# Shaping a minibinder against a transhydrogenase subunit

The target is the NAD/NADP transhydrogenase alpha subunit of Sorangium cellulosum, possibly a single domain of it.

Target sequence: MPEMRFVIEWPSGEQQVCYSPSLVVKEHLDVGESYDLDDFVSRCRTALDIASERVFKKYGFPCSLARAEAARIASAAARFHGRSGAKVRVLRFVE

The starting design is a largely helical, 90-residue minibinder with no reliably predicted position on the target.

Starting sequence: SYANMTMSQLQDELMRLLNAGEYDRAAEVIREIERKLSKFSEEDVVFMAMHVQDVSIESGRVVFLIMLRFAIRKGFSKENIEELKEKYAQ

A model of the two together, with the target as the first chain:
Amino acid sequence: MPEMRFVIEWPSGEQQVCYSPSLVVKEHLDVGESYDLDDFVSRCRTALDIASERVFKKYGFPCSLARAEAARIASAAARFHGRSGAKVRVLRFVE
Amino acid sequence: SYANMTMSQLQDELMRLLNAGEYDRAAEVIREIERKLSKFSEEDVVFMAMHVQDVSIESGRVVFLIMLRFAIRKGFSKENIEELKEKYAQ
């Protein structure tokens, strides 16, 4: 299965490289778009849950790395809770 | 029987048996994991090890080691074996 990474910019300007075991993230995020913080986290959780389900159907394992990545994204996002207008920008996909 | 279990169920059972010191039964579970692995291509086994198992968690590391030993025994490519060994060493 083709895995990928996606690079984002937090409201602070800090960049983060995120992991996905599936290209399904491309269906939920657009390069160059900025998302409200909660919307971004929700999109990532949805995409990574779908990716993990595809892994489970094929191999009989849920994808532990996808689950961990969703948690890392949510944890990192928590640093910006309460900031009015906080946006996350998707910089690029890496395959 | 172990044959009817998914890989995830076998992984959970293996950890339970290892923690209980039931090593003869753990060996049976390991053999069933290997039997299921034999139905996958080299590419699929490498993908499972590299991109599905979380080696920072004990259960993922145990199954990763099983996959690495399986890959060595089956004669996977040198490049793939080196990649797996590098991840295990993390």

All structures and outcomes here are predictions, with no measured affinities behind them. Each mutant is built on the current lead, the best design so far, and compared with it. Substitutions always refer to the binder.

## 1. T6I + Q11E + D44H

The calculation disfavors T6->I + Q11->E + D44->H. These substitutions fall in a loop, helix 1 and helix 3, respectively. Neither design docks convincingly, so contacts cannot explain the difference, and the starting design remains the current lead.

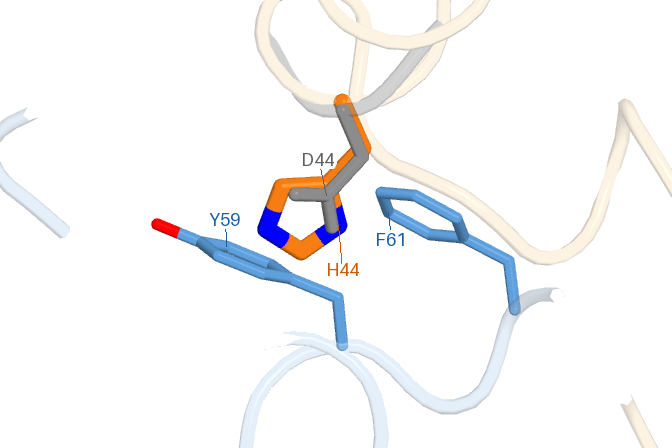
D44->H near target Y59 and F61, with the old binder overlaid on the new pose; old side chains are gray, new ones orange and target residues blue. Here and below, any dashes link polar atoms that lie close in one sampled model; some don't hold up in repeat predictions, and the text doesn't count them.

## 2. F47W + H51L + D54Y

Predicted affinity is lower with F47->W + H51->L + D54->Y. Helix 3 and the following loop become more hydrophobic, yet the binder still finds no definite placement. No single substitution can be blamed.

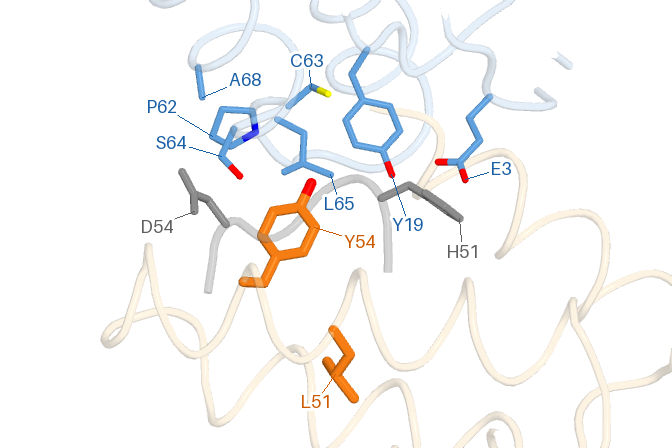
D54->Y and H51->L beside target E3, Y19, P62 to L65 and A68.

## 3. F47R

F47->R is expected to hurt. A flexible, positively charged chain replaces an aromatic ring in helix 3, but with both poses uncertain, the cause stays open.

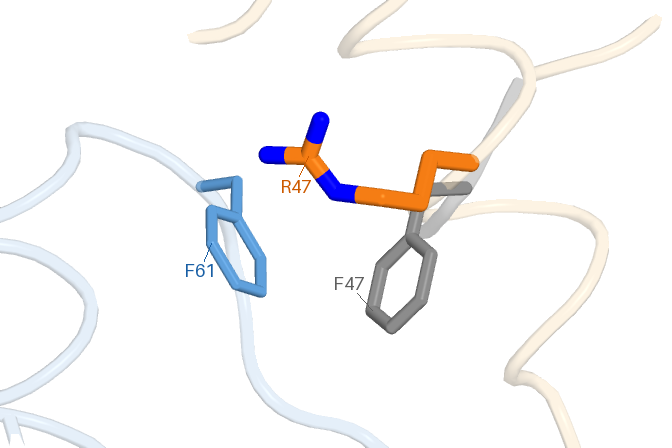
F47->R near target F61, with the old binder superimposed on the new pose.

## 4. Q11L

Q11->L is favored by the calculation and becomes the current lead. The binder now has a credible pose, in which L11 of helix 1 rests against target F61. Leucine probably suits this aromatic ring because it buries nonpolar surface without glutamine's need for hydrogen-bond partners.

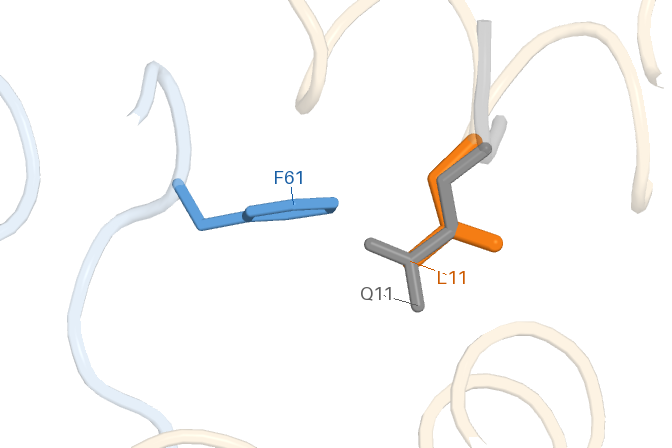
Q11->L next to target F61.

## 5. Q53L

With Q53->L, predicted affinity falls. Binder Q53, in the loop after helix 3, only grazes target F61, S64 and L65, yet the mutant has no dependable pose. Such light contacts do not account for the loss.

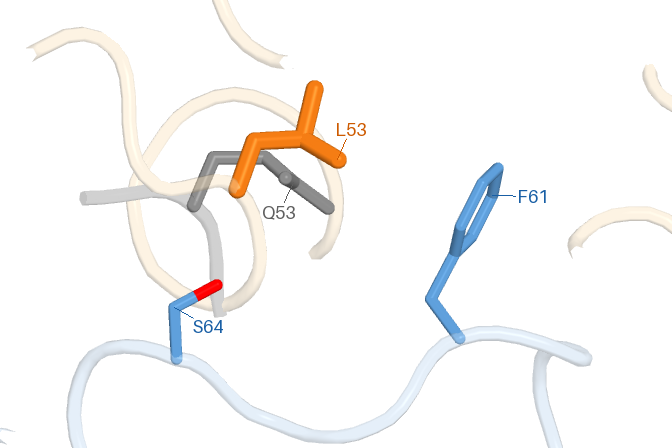
Q53->L beside target F61 and S64.

## 6. D44S + V52P + D54T

D44->S + V52->P + D54->T is strongly disfavored by the calculation. In the current lead, binder D44 forms a salt bridge with target K58 and both touches and hydrogen-bonds to target Y59. Binder V52 lies against target V55 and C63, with backbone hydrogen bonds to target S64 and L65. Binder D54 touches those last two residues and bonds to S64 through its backbone.

The mutant's placement is unresolved. Proline lacks a backbone NH and serine lacks a charge, both plausible costs, but the three effects cannot be separated.

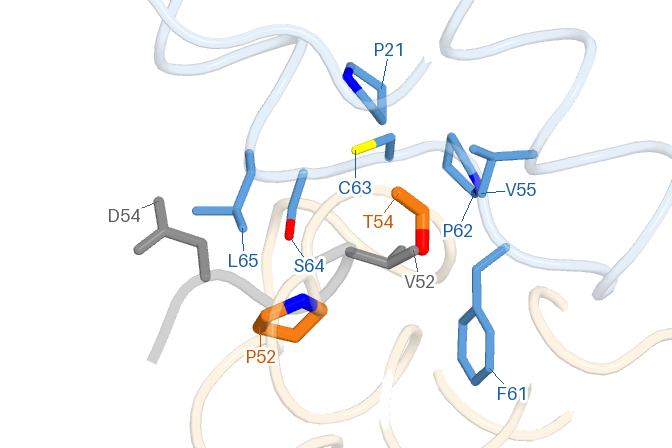
V52->P and D54->T, overlaid on the earlier pose, with target P21, V55 and F61 to L65.

## 7. M48I

Predicted affinity drops with M48->I. Binder M48, in helix 3, nestles against target Y59 and F61, whereas the mutant docks ambiguously. Both side chains are hydrophobic, and the contacts leave the difference unexplained.

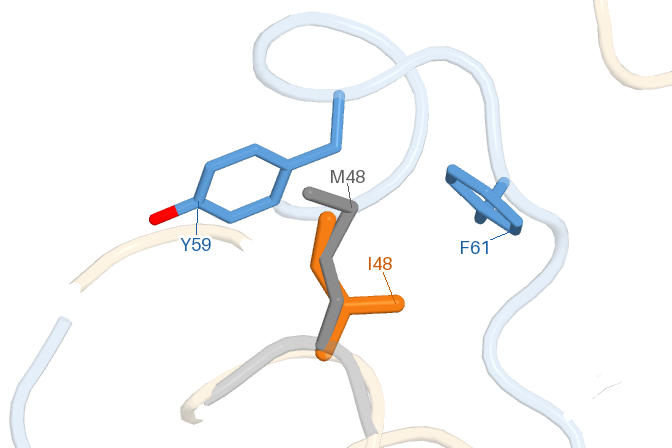
M48->I beside target Y59 and F61.

## 8. F47W

F47->W is expected to hurt considerably. Binder F47 leans on target M1 and Y59, and with tryptophan the pose is no longer trustworthy. The larger ring may be hard to accommodate in this particular version of the interface.

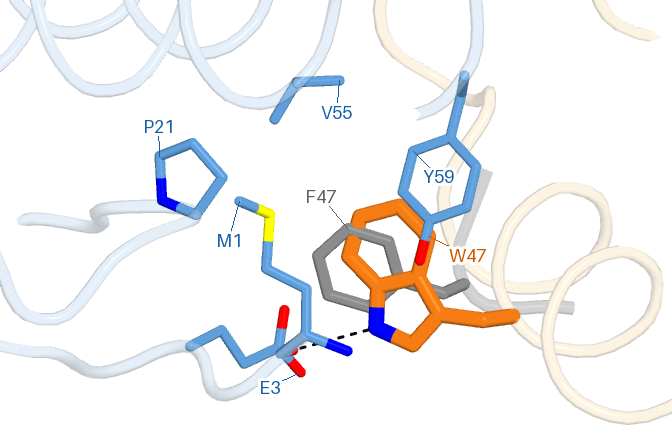
F47->W among target M1, E3, P21, V55 and Y59.

## 9. H51N

The calculation disfavors H51->N. Binder H51, in helix 3, lies against target E3 and hydrogen-bonds through its backbone to target Y19. The mutant has no settled pose. Asparagine offers the same backbone groups, so the missing ring may be what matters.

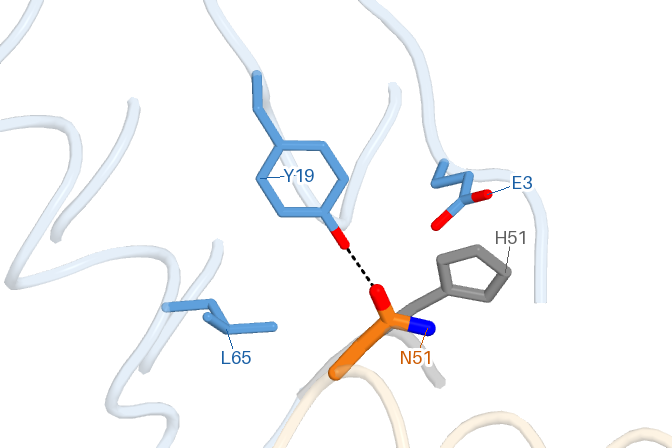
H51->N with target E3, Y19 and L65.

## 10. G60D

Predicted affinity is higher with G60->D, which joins L11 in the current lead. The binder's glycine, in helix 4, had no lasting target contact, while aspartate hydrogen-bonds to target S64. Binder V52 and D54 each give up a backbone hydrogen bond to that serine. A carboxylate is a good acceptor for a hydroxyl, which may make the exchange worthwhile.

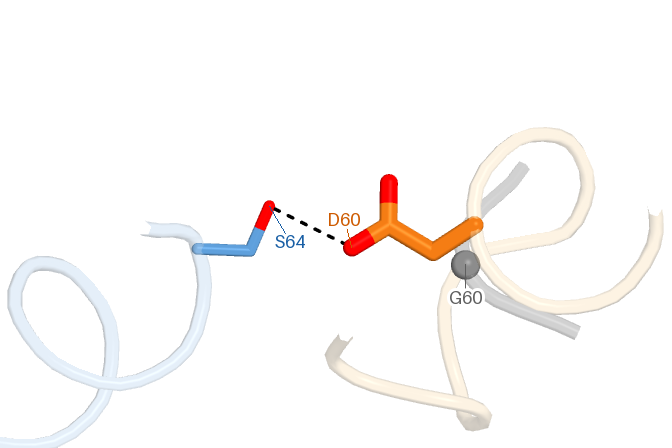
Binder G60->D beside target S64.

## 11. F47K

F47->K lowers predicted affinity sharply. Binder F47 sits against target Y59, and with lysine no clear pose remains. Arginine also fared poorly here, suggesting that a flexible cation is a poor replacement for an aromatic face.

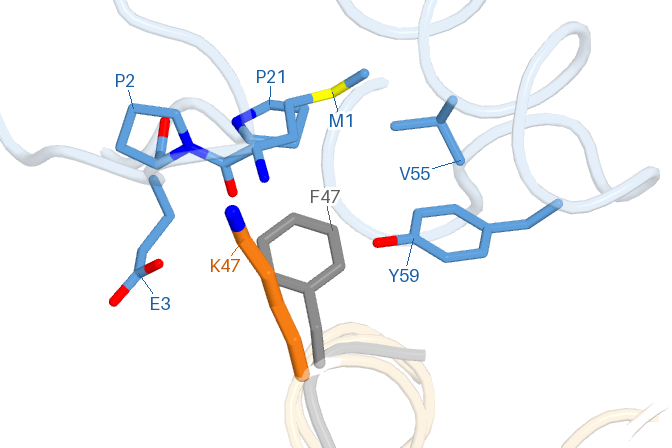
F47->K, superimposed on the earlier pose, with target M1 to E3, P21, V55 and Y59.

## 12. M48I

M48->I, now made alongside D60, is expected to help and is carried forward. Isoleucine meets target Y59 and F61, just as methionine did. Elsewhere, binder S8 gains contact with target F56, and binder L11 and L37 pick up contact with target F61, while binder D44 loses its salt bridge to target K58.

The benefit may come from closer seating around the target's aromatic rings. Mutant 7 differs from this one only in lacking D60, so the substitution's value depends on its background.

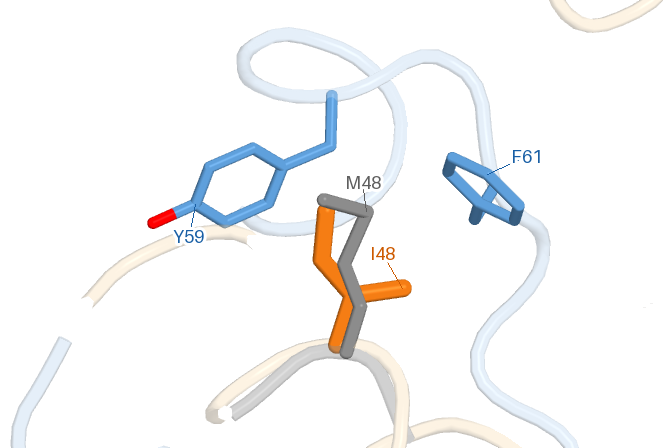
M48->I with target Y59 and F61.

## 13. F47W + A49M + Q53L

The calculation favors F47->W + A49->M + Q53->L, and all three enter the current lead. Binder F47 touched target M1 and Y59. Tryptophan keeps both, extends to target P21 and V55, and hydrogen-bonds to target E3 and the M1 backbone. Its broad ring and indole NH plausibly suit this partly polar patch.

Binder position 49, in helix 3, has no persistent target contact before or after, and L53 touches target F61 as Q53 did. W47 shows the most visible change, but credit belongs to the set. Both W47 and L53 were disfavored singly, before D60 and I48 were present.

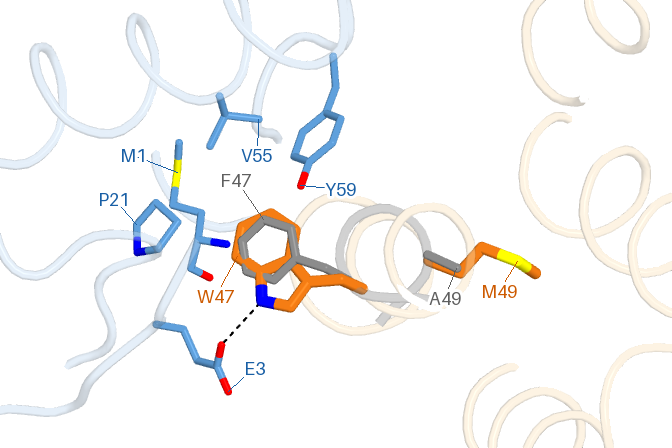
F47->W and A49->M, shown with target M1, E3, P21, V55 and Y59.

## 14. K87Y

K87->Y leaves predicted affinity about the same and is not retained. In helix 5, either side chain merely brushes target L65. Binder H51 loses a hydrogen bond to target E3, at no apparent net cost.

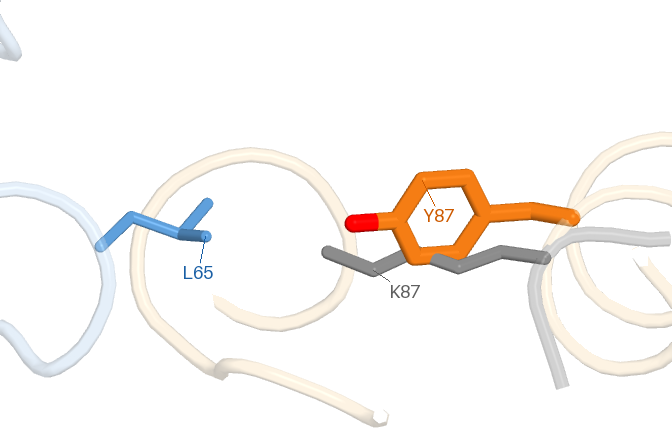
K87->Y near target L65.

## 15. D54E

Predicted affinity is far lower with D54->E. Both loop residues contact target S64 and L65 and carry the same charge, so the contacts do not explain the drop. The extra methylene may place the carboxylate awkwardly.

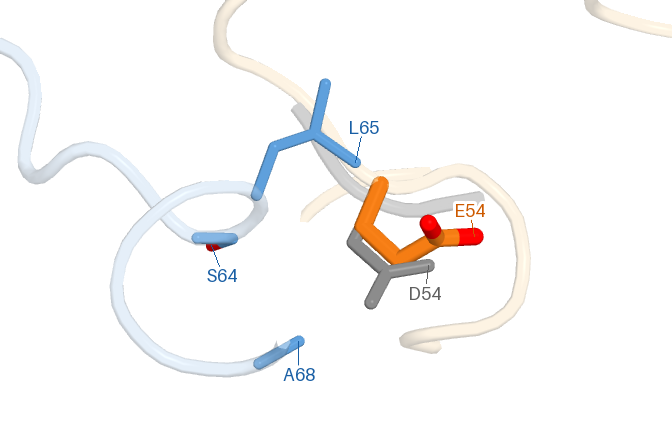
D54->E with target S64, L65 and A68.

## 16. K87E

The calculation is essentially indifferent to K87->E, and the current lead stands. The faint contact with target L65 disappears. Tolerance of both an aromatic ring and a reversed charge suggests that binder position 87 is peripheral.

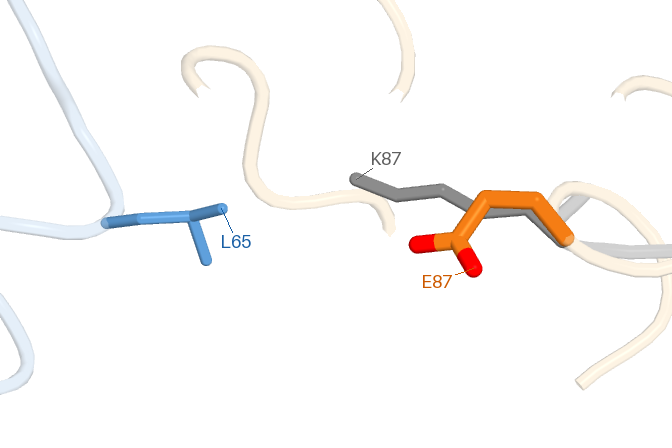
K87->E near target L65.

## What this target wants from a binder

The best design is mutant 13, carrying Q11->L + F47->W + M48->I + A49->M + Q53->L + G60->D. It is strongly favored over the start, and its interface is predicted with confidence.

Final sequence: SYANMTMSQLLDELMRLLNAGEYDRAAEVIREIERKLSKFSEEDVVWIMMHVLDVSIESDRVVFLIMLRFAIRKGFSKENIEELKEKYAQ

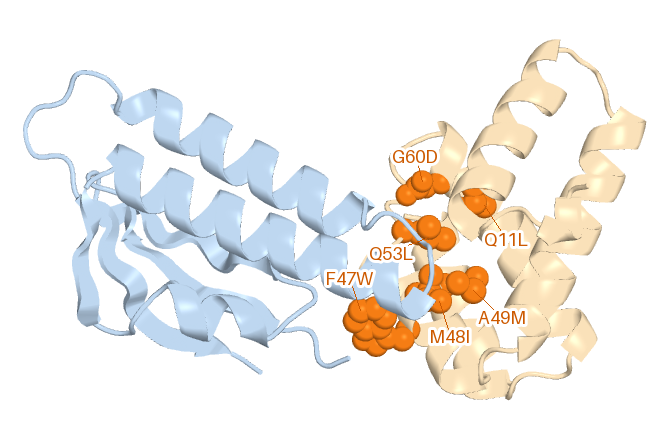
The final complex, with the target pale blue, the binder pale orange and side chains that differ from the start as orange spheres.

The predictions favor hydrophobic cover for the target's aromatic rings. Binder M7, L11, I48, L53 and M67 surround target F61. Binder F40, W47 and I48 meet target Y59, to which binder D44 adds a hydrogen bond. Position 47 appears to need an aromatic side chain, with tryptophan favored only in the final combination.

Around this core, the predictions favor well-placed polar groups: binder H51 by target E3 and Y19, the short aspartate at binder position 54, and binder D60 bonded to target S64. Backbone hydrogen bonds join binder V52 to target S64 and L65, and binder S8 to target G60.

On the binder, the calculations argue against lysine or arginine at 47, asparagine at 51, glutamate at 54 and, less certainly, proline at 52. Position 87 offers little apparent gain. Substitutions at 47, 48 and 53 are best judged together with their surroundings, since one that is disfavored in one background can belong to a better design in another.